Tuning a minibinder against an archaeal adenylyltransferase

The surface this binder covers on archaeal nicotinamide-nucleotide adenylyltransferase is a patch of helices and neighbouring loops, where tyrosines lie among charged arginines and glutamates. The binder is a helical miniprotein of 70 residues.

Target sequence: MAVGLYVGRFQPVHRGHVYAVNYVLERVDELVIGIGSAQFSHEPENPFTAGERFTMLRLALDEAGVDRRLYTIIPIPDTQVHSIWVAQVLSYTPRFNTVFTNDPLSRQLFSEAGFKVENIRFYRRAVYSATYVRDRILNGGNWEELVPEAVARYIKRIGGVERIRNLSKTDKVRGVKGKGVH

Starting binder: MTKEERREAFDRLSELLEEFEEDPSEEIIEEILEIVRENPRWRYLAIDMVSIFADSEEGRELLRELRKIR

The two are predicted to dock like this:
Amino acid sequence: MAVGLYVGRFQPVHRGHVYAVNYVLERVDELVIGIGSAQFSHEPENPFTAGERFTMLRLALDEAGVDRRLYTIIPIPDTQVHSIWVAQVLSYTPRFNTVFTNDPLSRQLFSEAGFKVENIRFYRRAVYSATYVRDRILNGGNWEELVPEAVARYIKRIGGVERIRNLSKTDKVRGVKGKGVH
Amino acid sequence: MTKEERREAFDRLSELLEEFEEDPSEEIIEEILEIVRENPRWRYLAIDMVSIFADSEEGRELLRELRKIR
Repeated sequence: MAVGLYVGRFQPVHRGHVYAVNYVLERVDELVIGIGSAQFSHEPENPFTAGERFTMLRLALDEAGVDRRLYTIIPIPDTQVHSIWVAQVLSYTPRFNTVFTNDPLSRQLFSEAGFKVENIRFYRRAVYSATYVRDRILNGGNWEELVPEAVARYIKRIGGVERIRNLSKTDKVRGVKGKGVH
Repeated sequence: MTKEERREAFDRLSELLEEFEEDPSEEIIEEILEIVRENPRWRYLAIDMVSIFADSEEGRELLRELRKIR
């Protein structure tokens, strides 16, 4: 039985993530979806909790018609020591045999540990990243087109737009000296 | 349909959706619809990807046809 691993931050979930899940599921029988950096939330780069990101994944994949029996979602905290990252992942996850990632560090670490590692191809919308979603929220742009409709509704329902904007104001005051003293 | 054939069809659908975004045409619409009709599980993914550029007449036509697929 082929079981894949796909790790992302999902800050937030966007349409590219849904594509990636579908791509991987055409190559494996079951998928472990890891929510990386699970310990972070309420930061400009990490506005959402792991629980909120879990909910976004469930909503997005339900909307996409992905059978819940085909995947398991597991939050995985970061480690500060790269050489134990694979062991960290293995400690939180059920068994898998193929890792799907385009991240060079993850590819190297999992390859050294003896896992089959594959890229996710045809992910052209990847240039529209979670960073772009957050940036559009900050700039008043159309961020909703970048995420599944159910995710957009959820983000609004939990006050996520206001949260992102408020976190940016605090960061700008602290991190941009000229503007922060105005 | 074998696992490999289904994977190849998924990859072809992905290519067509990207081509459609850059150069919409009736031929691409029909090919997308053929694939999704044979693989209805991808209906929502196709709708999701097309929705970004549905302002064109071709995009609206494709969305309309995709929504007819169960």

Every structure and outcome here comes from computational prediction, not from an experiment.

At the start, the binder presents helices 1 and 3 to the target. Its Phe10 and Leu45 rest against target Tyr19 and Asn22, while its Arg6, Arg41 and Trp42 gather around target Glu26. Each trial changes the binder and is compared with the baseline, the best design so far.

What does Trp42His do in helix 3?

Prediction: The change is about neutral, so the baseline stays. Histidine still lies against target Glu26 but lacks tryptophan's hydrogen bond to it. Binder Arg6 also loses Glu26, while binder Ser14 gains contact with target Arg121. The lost interactions appear dispensable or compensated here.

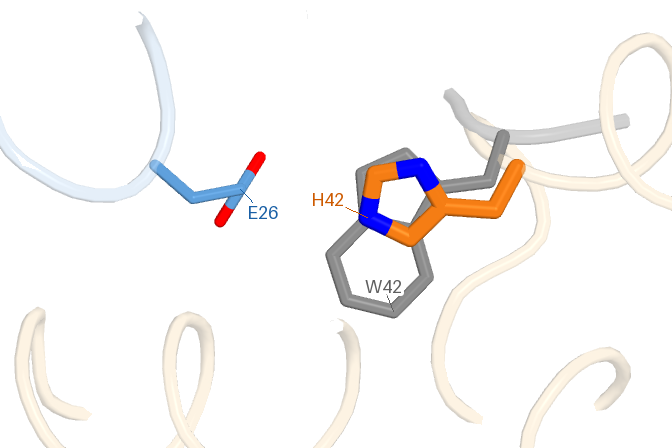
Trp42His beside target Glu26, with the old side chain gray, the new one orange and the target blue. Only one of the repeated predictions is pictured each time, with dashes for its possible hydrogen bonds; the text goes by what most predictions agree on, which may be fewer bonds.

How does Ile52Pro fare in the loop after helix 3?

Prediction: It ranks better and joins the baseline. Isoleucine only grazes target Glu145, whereas proline settles against it. Binder Ser14 and Tyr44 pick up target Arg121 and Gly65, respectively, though binder Asp48 loses packing against target Arg15. Proline's restricted backbone may hold the loop in a useful shape.

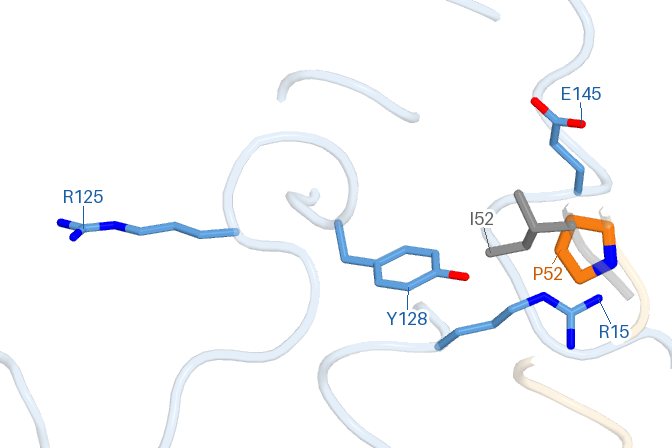
Ile52Pro with target Arg15, Arg125, Tyr128 and Glu145.

What about Pro52Arg at the same position?

Prediction: Computed affinity decreases, and proline stays. Arginine gives up the packing against target Glu145 and sits near target Arg124, where like charges probably repel. The contacts just gained by binder Ser14 and Tyr44 also disappear.

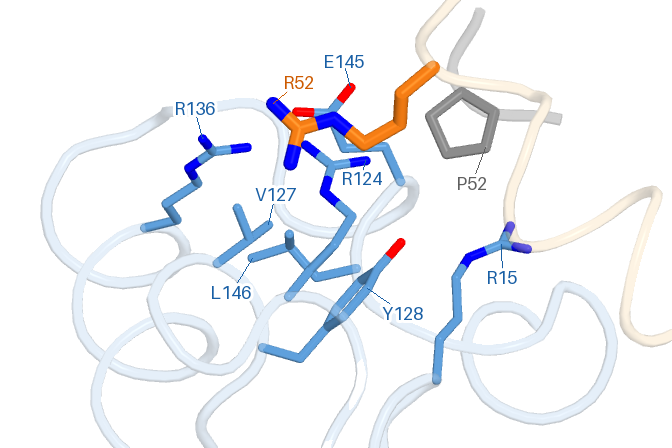
Pro52Arg with target residues including Arg15, Arg124 and Glu145.

What happens with Phe10Val and Leu17Lys in helix 1, plus Phe53Trp in the loop?

Prediction: The design ranks far worse and is dropped. In the baseline, Phe10 lies across target Tyr19, Asn22, Tyr23 and Glu26, Leu17 meets target Tyr123, and Phe53 meets target Arg124. The variant cannot be placed reliably. Shrinking one hydrophobic residue and charging another could spoil the packing, but no change is tested alone.

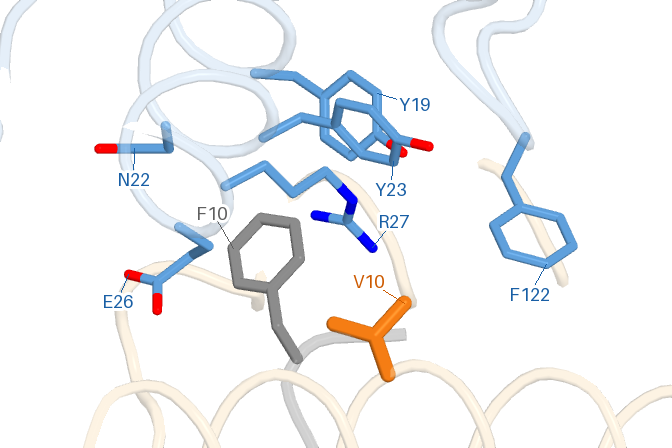
Phe10Val with target residues including Tyr19, Asn22, Tyr23 and Glu26.

How do Arg6Lys and Glu15Trp in helix 1 combine with Met49Trp in helix 3?

Prediction: Modelled binding is greatly reduced, so none is kept. Lys6 lacks arginine's salt bridge to target Glu26, and Trp15, like the glutamate before it, only skims the target. Position 49 retains target Tyr123 but trades Arg15 for Tyr19. Binder Leu17 and Leu45 lose packing, perhaps because the bulky ring displaces them.

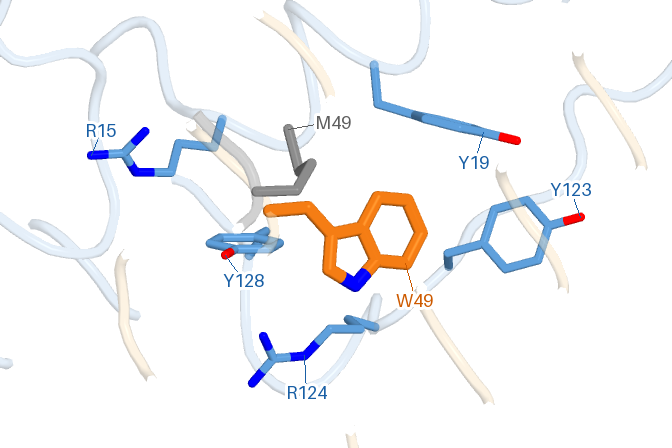
Met49Trp with target residues including Arg15, Tyr19 and Tyr123.

What follows from Arg41Asn and Met49Glu, both in helix 3?

Prediction: The pair is expected to be strongly deleterious and is discarded. The shorter Asn41 loses the salt bridge to target Glu26. Glu49 pairs with target Arg125 instead of packing against Arg15 and Tyr123, and binder Leu17 and Glu18 lose contacts along the target loop. The new salt bridge apparently cannot repay those losses.

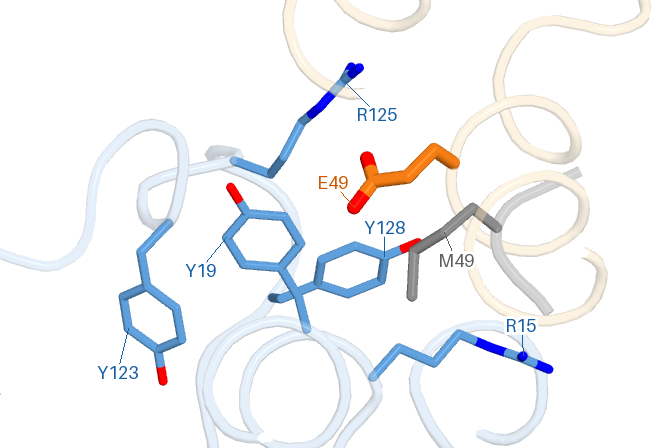
Met49Glu with target residues including Arg15, Tyr123 and Arg125.

What is the effect of Ser51Glu in helix 3?

Prediction: Computed binding is essentially unchanged, and serine remains. Ser51 just brushes target Arg15, while Glu51 comes near target Glu149. The like charges carry no evident cost, possibly because the side chain can turn toward solvent.

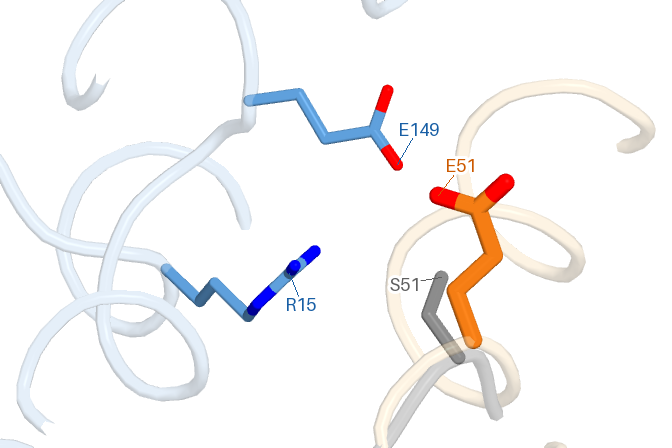
Ser51Glu with target Arg15 and Glu149.

Where do Lys3Asp and Glu21Gln, both in helix 1, leave the design?

Prediction: Modelled affinity increases, and both are carried forward. Position 3 goes from faint contact with target Asp29 to nothing persistent. Gln21 stays against target Arg124, exchanging a salt bridge for a hydrogen bond, and binder Arg6 gains a hydrogen bond to the backbone of target Glu26. Either change could be responsible.

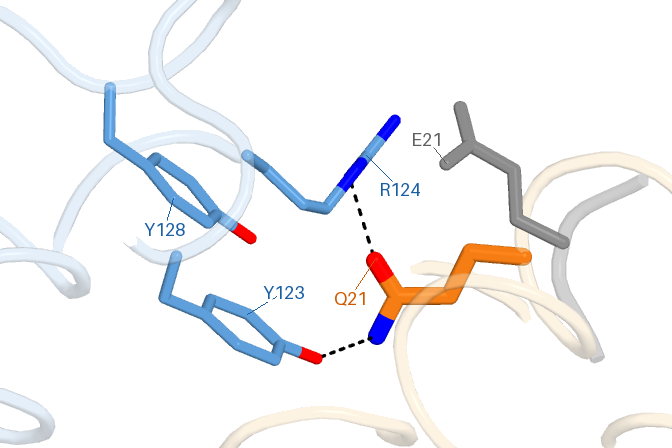
Glu21Gln with target Tyr123, Arg124 and Tyr128.

What if helix 1 takes Arg7Met, Asp11Ser and Leu17Ile?

Prediction: This combination ranks far worse, and the baseline holds. Beforehand, Arg7 hydrogen-bonds to the backbone of target Glu26, Asp11 pairs with target Arg27, and Leu17 leans on target Tyr123. No trustworthy arrangement emerges afterward. Removing the polar links is a plausible cause, though isoleucine's different branching may also matter.

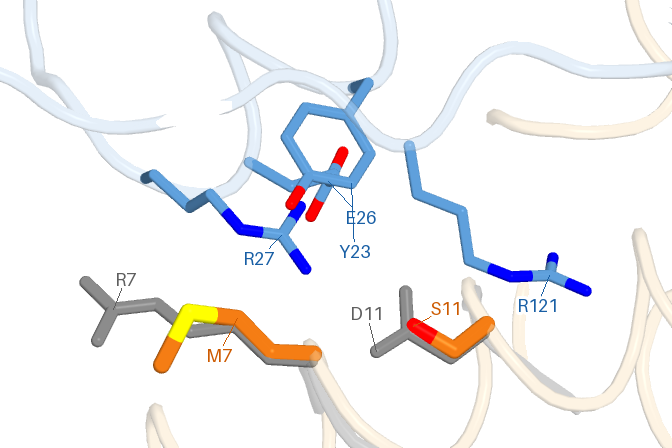
Arg7Met and Asp11Ser with target Tyr23, Glu26, Arg27 and Arg121.

How does the binder respond to Glu18Gln in helix 1 with Trp42Lys in helix 3?

Prediction: Expected affinity falls sharply, and neither is retained. Glu18 normally forms a salt bridge with target Arg121 and contacts Tyr123 and Arg124, while Trp42 engages target Glu26. The new complex is too uncertain to read. Histidine is tolerated at position 42, but lysine is flexible and charged, so Glu18Gln cannot take sole blame.

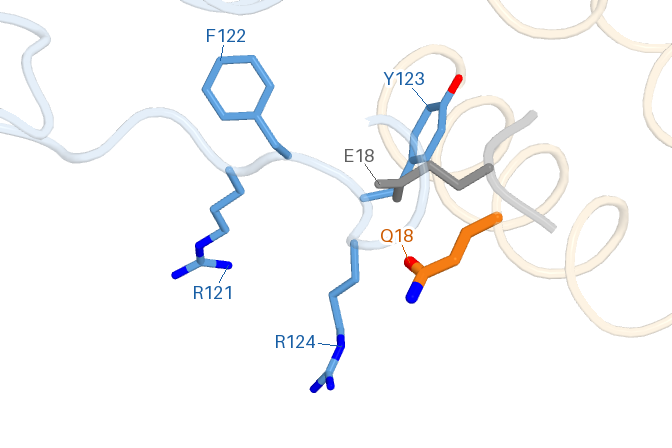
Glu18Gln with target Arg121, Phe122, Tyr123 and Arg124.

What comes of Asp11Glu in helix 1 alongside Arg41His and Met49Trp in helix 3?

Prediction: The variant ranks far worse and is set aside. The changes alter the salt-bridge partners of target Arg27 and Glu26, along with the methionine against target Arg15 and Tyr123. Without a dependable model of the complex, contacts cannot identify the cause.

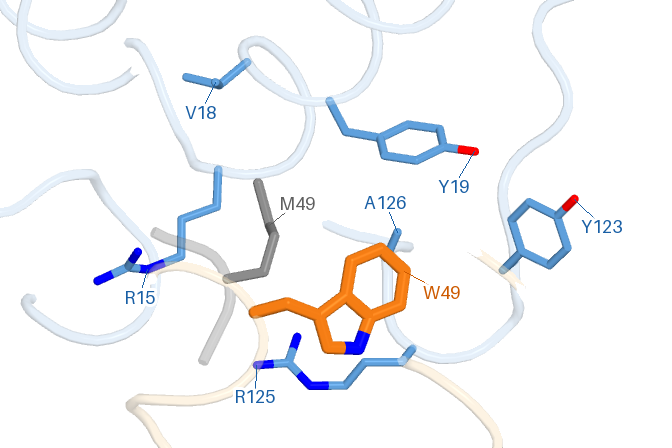
Met49Trp with target residues including Arg15, Val18, Tyr19 and Tyr123.

What does Ser14Gly do in helix 1?

Prediction: It is expected to enhance affinity and enters the baseline. Serine hydrogen-bonds to target Tyr19 and touches Arg121, whereas glycine hardly reaches either. However, binder Leu45 gains packing against target Tyr19. Removing the side chain may make room for a closer fit that outweighs the lost bond.

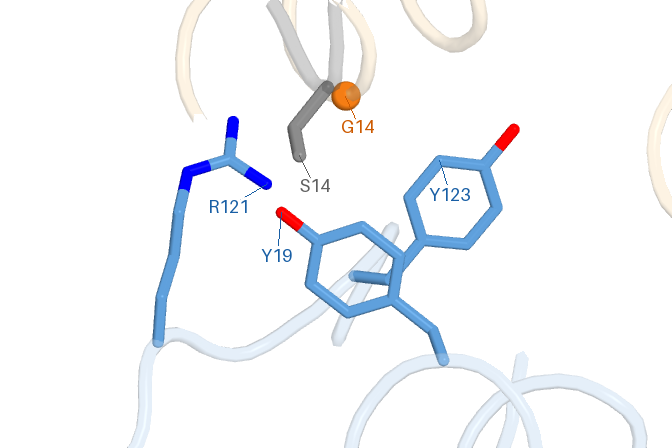
Ser14Gly with target Tyr19, Arg121 and Tyr123.

How do Glu18Leu and Glu22Pro in helix 1 fare with Met49Gly in helix 3?

Prediction: Computed binding is much reduced, leaving the baseline in place. Leu18 still reaches target Arg124 but cannot form the salt bridge to Arg121. Gly49 gives up methionine's packing against target Arg15, Val18, Tyr19 and Tyr123. Position 22 has little contact to lose, although proline there may distort the helix.

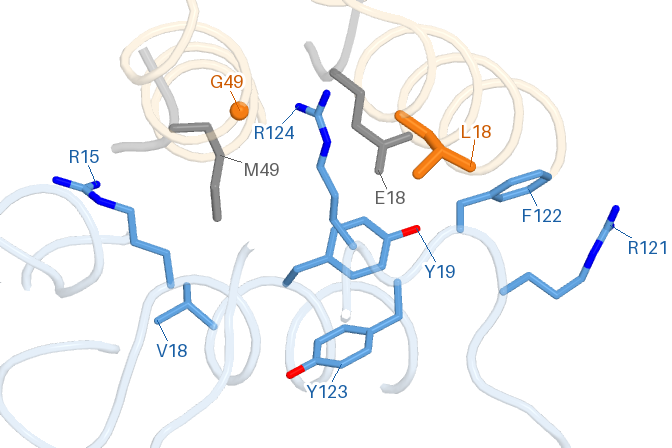
Glu18Leu and Met49Gly with target residues including Arg15, Tyr19, Arg121, Tyr123 and Arg124.

What about Phe10Arg and Gln21Arg in helix 1?

Prediction: Together they rank far worse and are rejected. They remove the ring beside target Tyr19 and Tyr23 and the amide that hydrogen-bonds to target Tyr123 and Arg124. The variant's placement is unresolved, but extra positive charge plausibly suits this arginine-rich surface poorly.

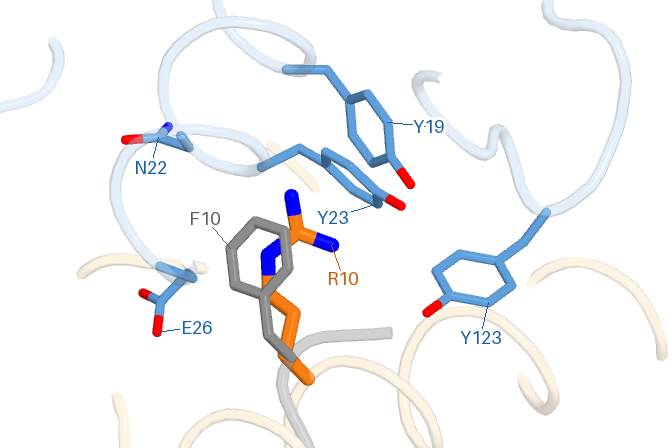
Phe10Arg with target Tyr19, Asn22, Tyr23, Glu26 and Tyr123.

What happens with Tyr44Gly and Met49Leu in helix 3, plus Ser56Phe in the following loop?

Prediction: Modelled binding is improved, and all three are adopted. Gly44 sheds tyrosine's packing against target Ala64 and Gly65. Leu49 keeps target Arg15 and Tyr123 but releases Val18 and Tyr19, and position 56 has no lasting contact either way. Elsewhere, binder Glu15 gains a salt bridge to target Arg121, binder Leu17 a backbone hydrogen bond to target Tyr123, and binder Asp48 packing against target Arg15. The benefit may be indirect, and no single change can claim it.

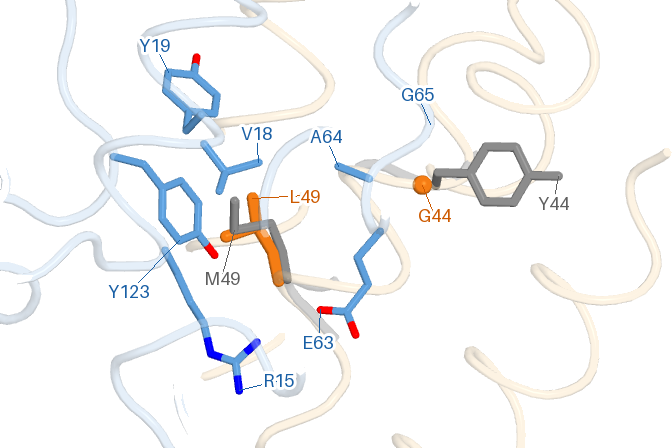
Met49Leu and Tyr44Gly with target residues including Arg15, Ala64, Gly65 and Tyr123.

What is the effect of Glu19Gln in helix 1 with Glu27Asp in helix 2?

Prediction: The pair ranks about the same, so the baseline stands. Neither position steadily engages the target before or after, which probably explains the result.

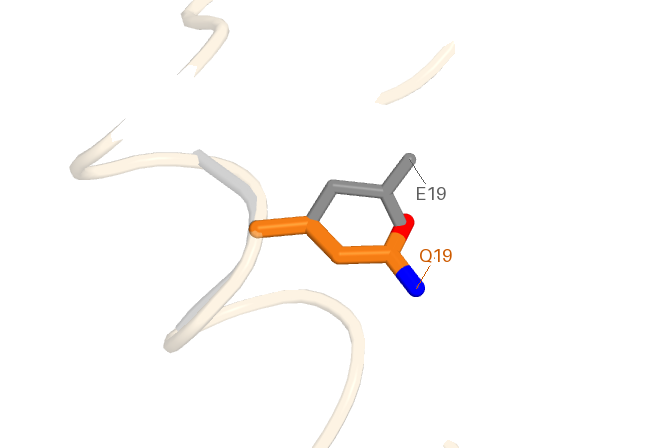
Glu19Gln, with no target residue close enough to draw.

The best design overall carries Lys3Asp, Ser14Gly, Glu21Gln, Tyr44Gly, Met49Leu, Ile52Pro and Ser56Phe. It ranks far better than the start, and its interface is predicted with confidence.

Final binder: MTDEERREAFDRLGELLEEFQEDPSEEIIEEILEIVRENPRWRGLAIDLVSPFADFEEGRELLRELRKIR

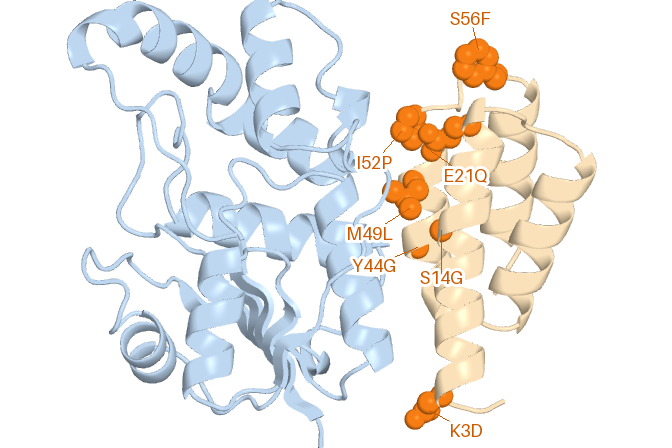
The final complex, with the target pale blue, the binder pale orange and side chains that differ from the start as orange spheres.

Against this target, the predictions favor a hydrophobic centre: an aromatic ring at binder position 10 against target Tyr19 and Tyr23, leucine at 45 against target Val18, Tyr19 and Asn22, and leucine at 17 against target Tyr123. Binder position 49 seems to suit a medium-sized nonpolar residue, leucine or methionine. Designs with tryptophan, glutamate or glycine there rank far worse, though always with other changes present.

Around that centre, they favor polar partners for the target's charges. Binder Arg6, Arg7, Arg41 and Trp42 engage target Glu26, with histidine tolerated at 42. Binder Asp11 and Asp48 pair with target Arg27 and Arg15, respectively, while binder Glu15, Glu18 and Gln21 line the target loop from Arg121 to Arg124.

The clearest individual preferences are glycine at binder position 14 and proline at 52. The predictions argue against arginine at 52 and, less directly, against placing charges in the hydrophobic centre or removing several established contacts at once.